# Fitting a minibinder to a CdiI immunity protein

A methionine offers its flexible, oily side chain from a helix of our target, a CdiI immunity protein domain-containing protein from Mycobacteriaceae. Isoleucines extend this hydrophobic patch, and charged residues lie around it.

Target sequence: MASTYRETINHEELEIVAWGFLRSEFTSQIYSDWPIDRRVDAYLLHYGPTRLLNDGSAYNALIDCIMANIGPALRNEPGSAPEG

The starting binder, 76 residues long: DIISEKELQEFFDKKVKEILSKKGLTKKEKKKIFPREILTFFFSYISKNPELSKEDAEILFDRLLELFKRFEKLVQ

Folding the sequences together gives this model.
């Protein structure tokens, strides 16, 4: 089952997940009718750490991080993404 | 074409009413719902308007962030 240990709260890791989501197919027109939580849940199930699905505090921080990075993503900036 | 002020106001009014009418939620929990509505609206809008430039999409998002600040004041 998904882990709940504290490493999932690292801000740098949240930034990586947020940018992964913003670059993913779950932001595309195919999912135009999906609420943001559904898009992010699908992303985490397919690509990201599923432990975020079980940590409401970390999940909310991920949403905030996505919000913070939409501007940079629209400008095609890498933002705070770590080494690729 | 950028979304009109009227459409943004209608979105804001509708979501404020929906969120504030929710029972069993604290103010902090209500404040966490609005960002989700902004993101949902934003991605839906740009999907339905594929001709929208990145610059116009950024303007739209900045306007949505202003609505979030207004919502936070209403919920305080």

Nothing here is measured at the bench: structures and binding outcomes alike are computed predictions. Each candidate alters the incumbent, the best design so far. Residues belong to the binder unless identified as the target's.

## L to D at position 39, F to N at 43

L39 rests against target I36, I66 and that methionine, M67. F43 sits among target F21, T27, I36, R39 and I70. Should these substitutions be avoided?

Yes, predicted binding drops sharply, and no reliable bound structure emerges. Burying polar groups on this greasy surface is probably costly.

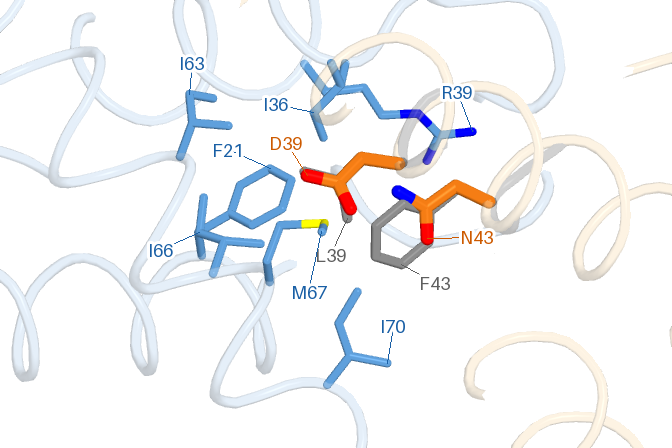
L to D at 39 and F to N at 43 are overlaid on the incumbent's pose, with old side chains gray, new ones orange and target residues, including I36 and M67, blue. Only one of the repeated predictions is pictured each time, with dashes for its possible hydrogen bonds; a bond that most other predictions lack is treated as absent in the text.

## K to R at position 32, P to A at 35, K to Q at 54

K32 grazes target N60, P35 leans on target M67, and K54 hydrogen-bonds to target N76. Should we expect a boost?

Yes, a boost is predicted, making this the incumbent. R32 settles against target N60, while A35 only brushes target M67 and Q54 target L74. F61 loses target M67, so the contacts hardly explain the gain.

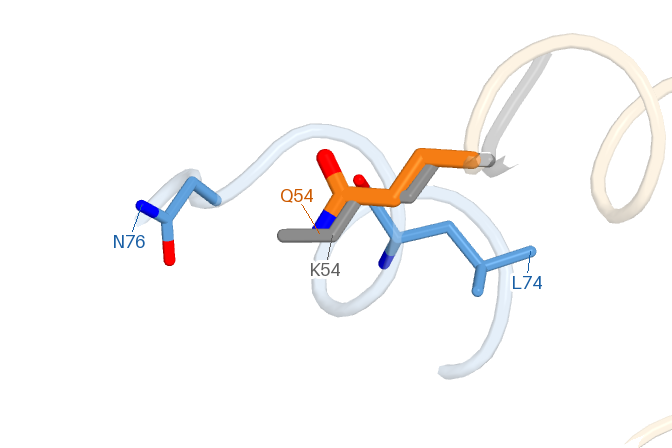
K to Q at 54 is shown beside target L74 and N76.

## L to Y at position 39, A to I at 57

L39 touches target I36 and M67, and A57 meets target L74. Does this pair enhance affinity, reduce it or leave it alone?

It greatly reduces predicted affinity, leaving no trustworthy pose. Either larger side chain could crowd the interface.

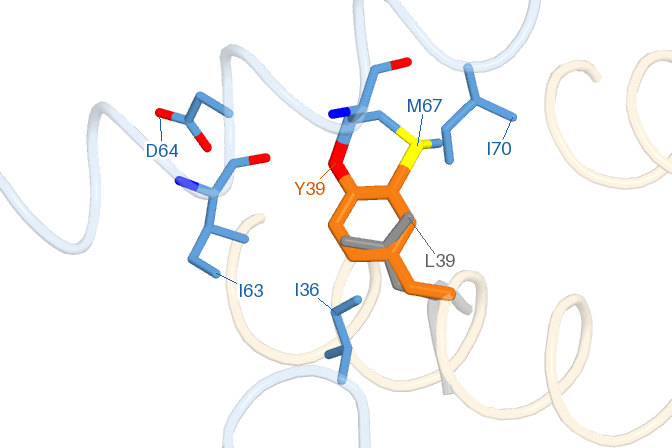
L to Y at 39 appears with target I36, I63 and M67.

## A to K at position 35, Q to K at 54

A35 and Q54 only skim target M67 and L74, respectively. Gain, loss or wash?

A predicted gain, and both lysines carry forward. K35 lies along target M67 and forms a salt bridge with target D64, while the restored K54 grazes target L74 and N76. F43 and S47 gain hydrogen bonds too. Lysine plausibly suits position 35 by pairing a greasy stem with a charged tip.

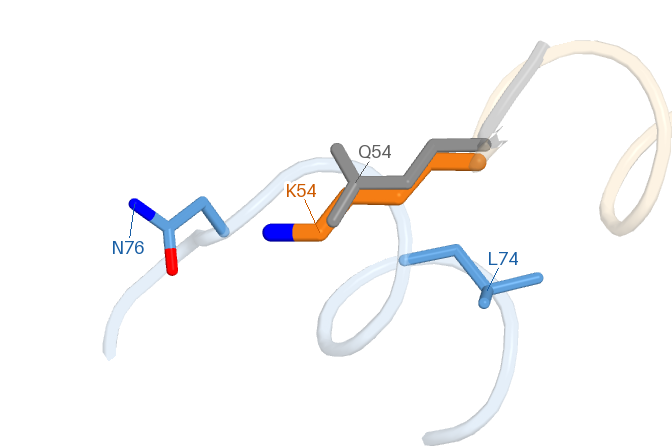
Q to K at 54 is shown near target L74 and N76.

## R to Q at position 36, F to A at 42

R36 contacts target I36 and I63, salt-bridges target D37 and hydrogen-bonds to target N60. F42 covers target I70. Is this pair one to avoid?

Yes, modelled binding falls steeply. Q36 retains only target I36, A42 makes no lasting contact, and F43 lets go of target R39. Lost charge pairing and lost packing may both contribute.

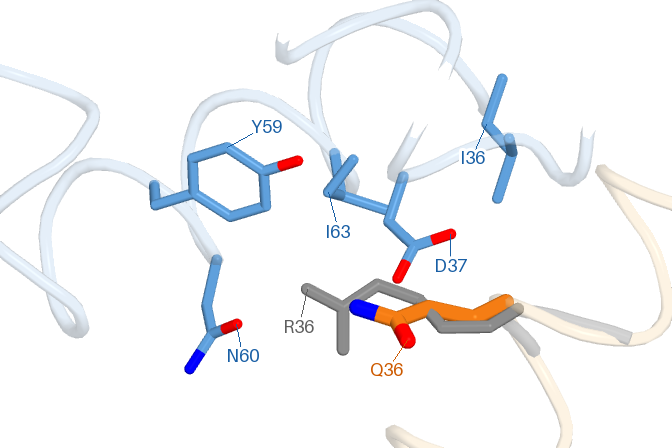
R to Q at 36 appears with target I36, D37 and N60.

## R to K at position 36, L to Y at 39, K to E at 54, E to A at 58

R36 and E58 form salt bridges with target D37 and R75, respectively. L39 touches target I36 and M67, and K54 brushes target L74 and N76. Is stronger binding likely?

No, expect a large decline, with no dependable pose. Tyrosine at 39 is again a suspect, though alanine at 58 also removes the charge that pairs with target R75.

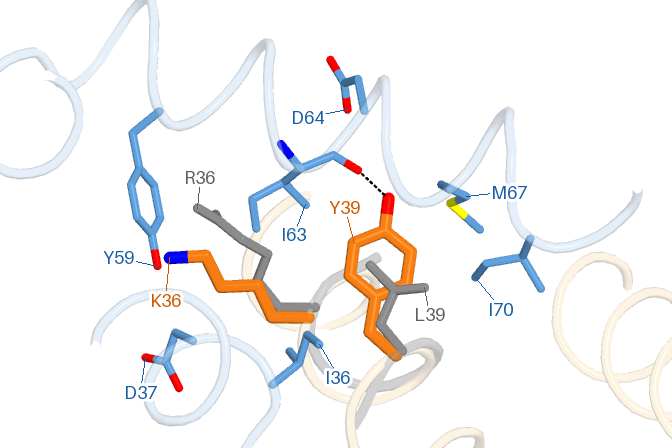
L to Y at 39 and R to K at 36 appear with target I36, D37 and M67.

## R to Y at position 36, S to L at 47, K to T at 48, P to N at 50

R36 pairs with target D37, and K48 with target D33. S47 hydrogen-bonds to target T27, S28 and R39, while P50 grazes target Q29. Is this set affinity-enhancing, reducing or neutral?

Strongly affinity-reducing, by prediction. Y36 and L47 still pack, but T48 and N50 make only glancing contact, and F43 loses target F21 and L22. Packing apparently cannot replace the missing salt bridges and hydrogen bonds.

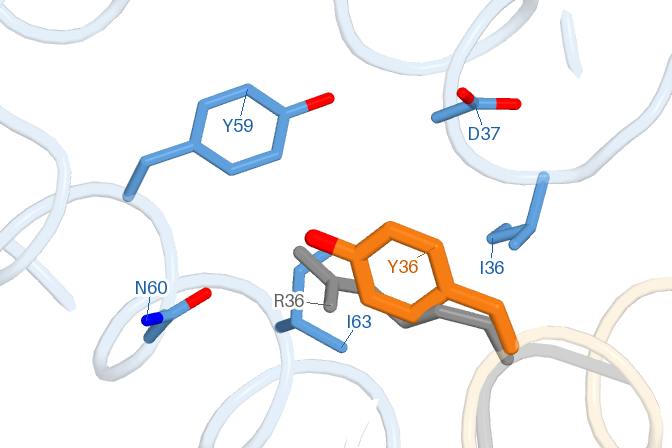
R to Y at 36 is shown with target I36, D37 and I63.

## F to M at positions 42 and 61, K to R at 48, P to R at 50

Both phenylalanines touch target I70, and F61 also meets target M67. K48 pairs with target D33, and P50 skims target Q29. Is this a gain, a loss or a wash?

A heavy predicted loss. The methionines keep the same partners and R50 rests on target Q29, but R48 lacks the salt bridge. That, or trading rigid rings for flexible chains, may outweigh new contacts elsewhere.

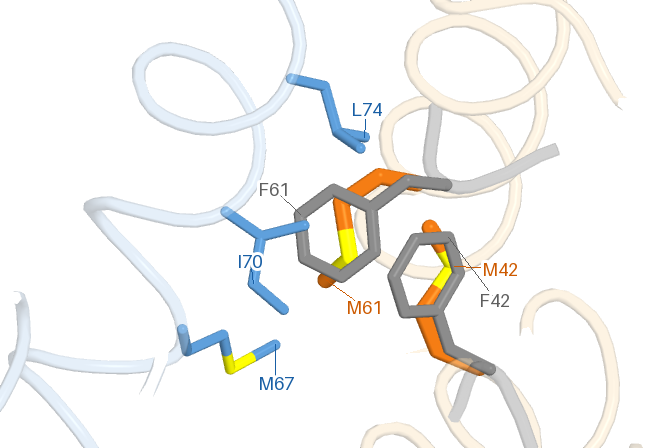
F to M at 42 and 61 is shown with target M67, I70 and L74.

## R to Y at position 32, F to D at 43

R32 lies against target N60, and F43 nestles among target F21, L22, T27, I36, R39 and I70. Should we steer clear of these substitutions?

Yes, computed binding plunges, and the binder cannot be placed reliably. A charge in the largely hydrophobic pocket around position 43 seems the likelier cause.

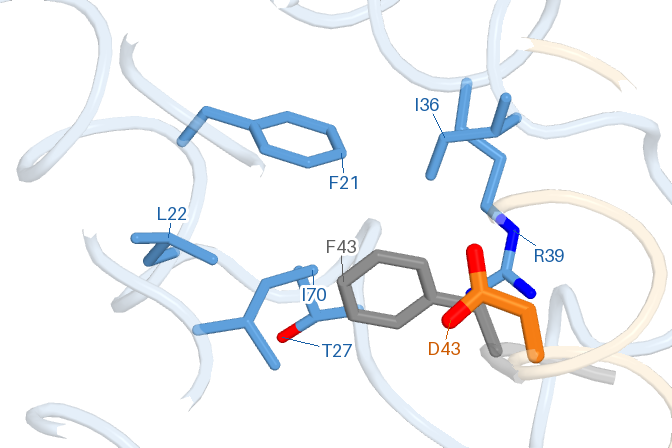
F to D at 43 appears among target F21, I36, R39 and I70.

## R to A at position 36, L to R at 39, E to Y at 58

R36 and E58 pair with target D37 and R75, while L39 contacts target I36 and M67. Should we anticipate tighter binding?

No, expect a steep decline. There is no convincing pose to inspect, but removing both charged partners while placing arginine on a greasy patch could explain it.

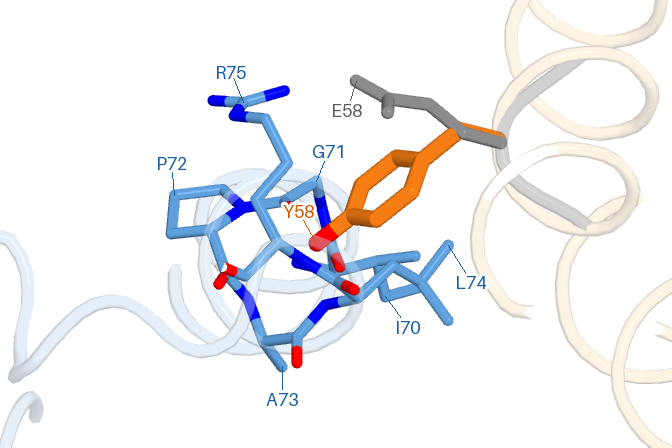
E to Y at 58 is overlaid on the incumbent's pose near target L74 and R75.

## R to S at position 32, F to Y at 61

R32 meets target N60, and F61 spans target M67 and I70. Does affinity rise, fall or hold?

Predicted affinity roughly holds, and the incumbent stays. Y61 keeps target I70 and hydrogen-bonds to the backbone of target M67, while S32 scarcely reaches target N60. Small gains and losses may cancel.

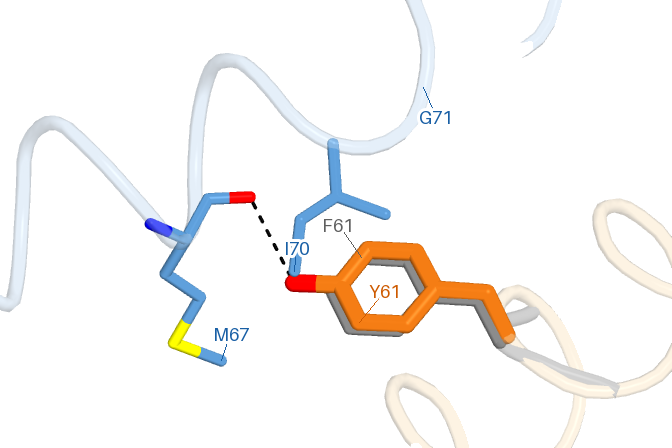
F to Y at 61 is shown beside target M67, I70 and G71.

## F to Y at positions 43 and 61, L to A at 65

F43 occupies its pocket by target F21 and L22, F61 spans target M67 and I70, and L65 brushes target M67. A quick check: gain, loss or wash?

A predicted loss. Y43 gives up target F21 and L22, A65 has no stable contact, and Y61 repeats its backbone hydrogen bond. Since the previous candidate tolerates Y61, suspicion falls on the hydroxyl at 43 or the shortened side chain at 65.

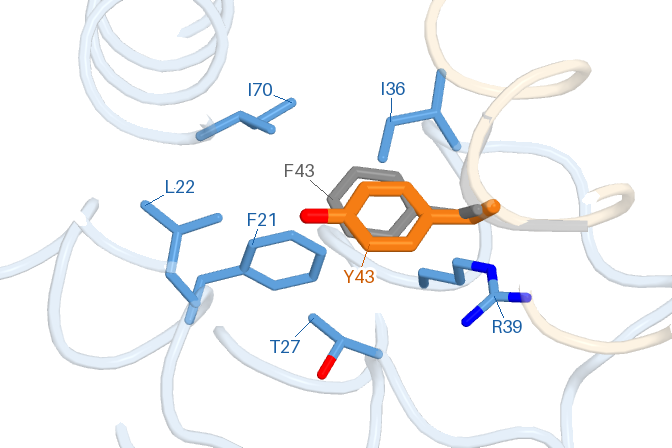
F to Y at 43 appears with target F21, L22 and R39.

## R to Q at position 32, E to K at 55, A to Q at 57, F to N at 68

R32 touches target N60 and A57 target L74, while E55 and F68 have no consistent partner. Should this combination be avoided?

No, it boosts predicted binding and becomes the incumbent. Q32 keeps target N60 and adds a hydrogen bond to target D64. Q57 stays on target L74, N68 and L65 pack against target M67, and K55 remains unengaged. The additions may outweigh contacts lost by F43 and S47, though no single substitution can claim the credit.

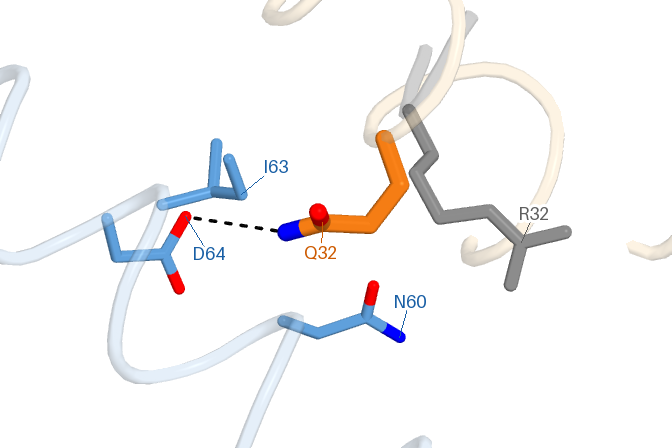
R to Q at 32 is shown with target N60, I63 and D64.

## K to R at position 35, F to N at 42, S to T at 47

K35 engages target D64 and M67, F42 covers target I70, and S47 meets target Q29 and S32. Can we expect a boost?

No, a large decline is predicted. R35 and T47 keep those partners, but N42 hardly reaches target I70, suggesting that the missing ring matters.

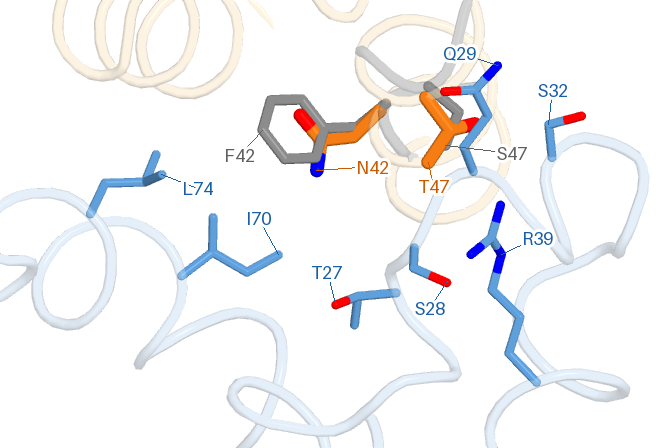
S to T at 47 and F to N at 42 appear with target Q29, S32 and I70.

## Q to Y at position 32, R to V at 36, P to S at 50, K to W at 54

Q32 hydrogen-bonds to target D64, and R36 bonds with target D37 and N60. P50 grazes target Q29, and K54 target L74. Is the effect on affinity enhancing, reducing or neutral?

Reducing, as modelled. V36 holds only target I36, and S50 still just brushes target Q29. Y32 rests on target N60 and I63, and W54 on target R75 and P78, perhaps partly offsetting the lost polar bonds.

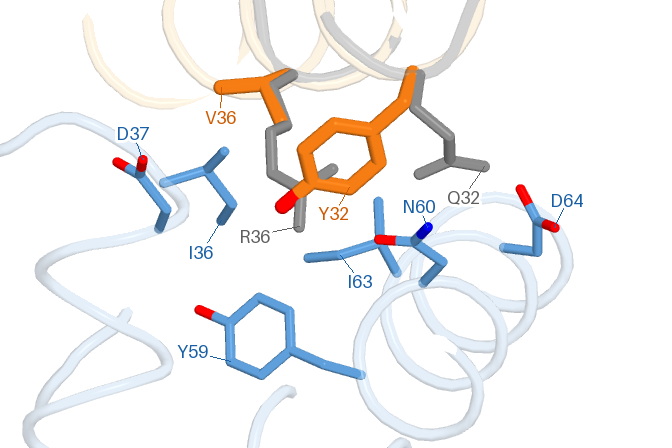
R to V at 36 and Q to Y at 32 appear with target D37, N60 and D64.

## F to I at position 61, Q to N at 76

F61 touches target M67 and I70, while Q76, at the binder's tail, has no regular partner. Gain, loss or wash?

A predicted wash, so the incumbent stands. I61 keeps only target I70, and the binder's N76 stays free. A smaller hydrophobic group seems sufficient at 61.

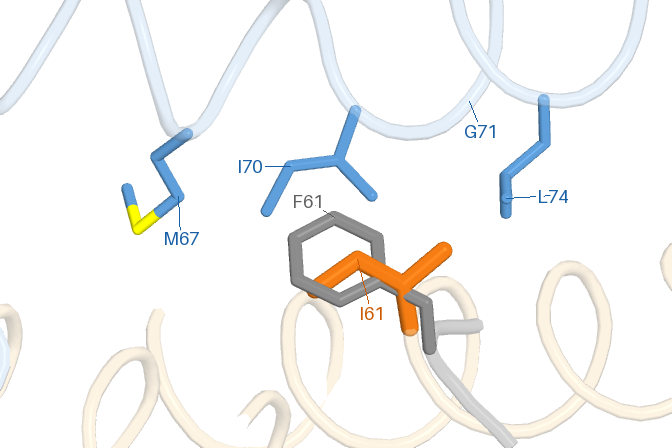
F to I at 61 is shown beside target M67, I70 and L74.

## What this target wants

The best design comes from the candidate that introduces Q32, K55, Q57 and N68 while inheriting K35. It has a confidently modelled interface and is predicted to bind far better than the start.

Its sequence: DIISEKELQEFFDKKVKEILSKKGLTKKEKKQIFKREILTFFFSYISKNPELSKKDQEILFDRLLELNKRFEKLVQ

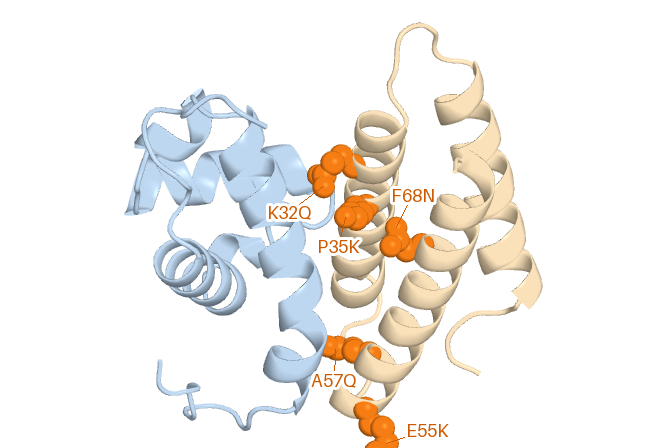
The final complex shows the target in pale blue and the binder in pale orange, with orange spheres marking side chains that differ from the start.

The predictions favor a hydrophobic core on the binder's second helix: leucine at 39 against target I36 and M67, phenylalanine at 42 on target I70, and phenylalanine at 43 beside target F21. On the third helix, position 61 appears to accept phenylalanine, tyrosine or isoleucine.

Around that core, they favor complementary polar side chains: arginine at 36 for target D37, lysine at 35 and glutamine at 32 for target D64, lysine at 48 for target D33, and glutamate at 58 for target R75.

They disfavor charge or extra bulk at 39, removing the ring at 42, polar groups at 43 and replacing R36. Every candidate combines substitutions, so each of these preferences remains an inference.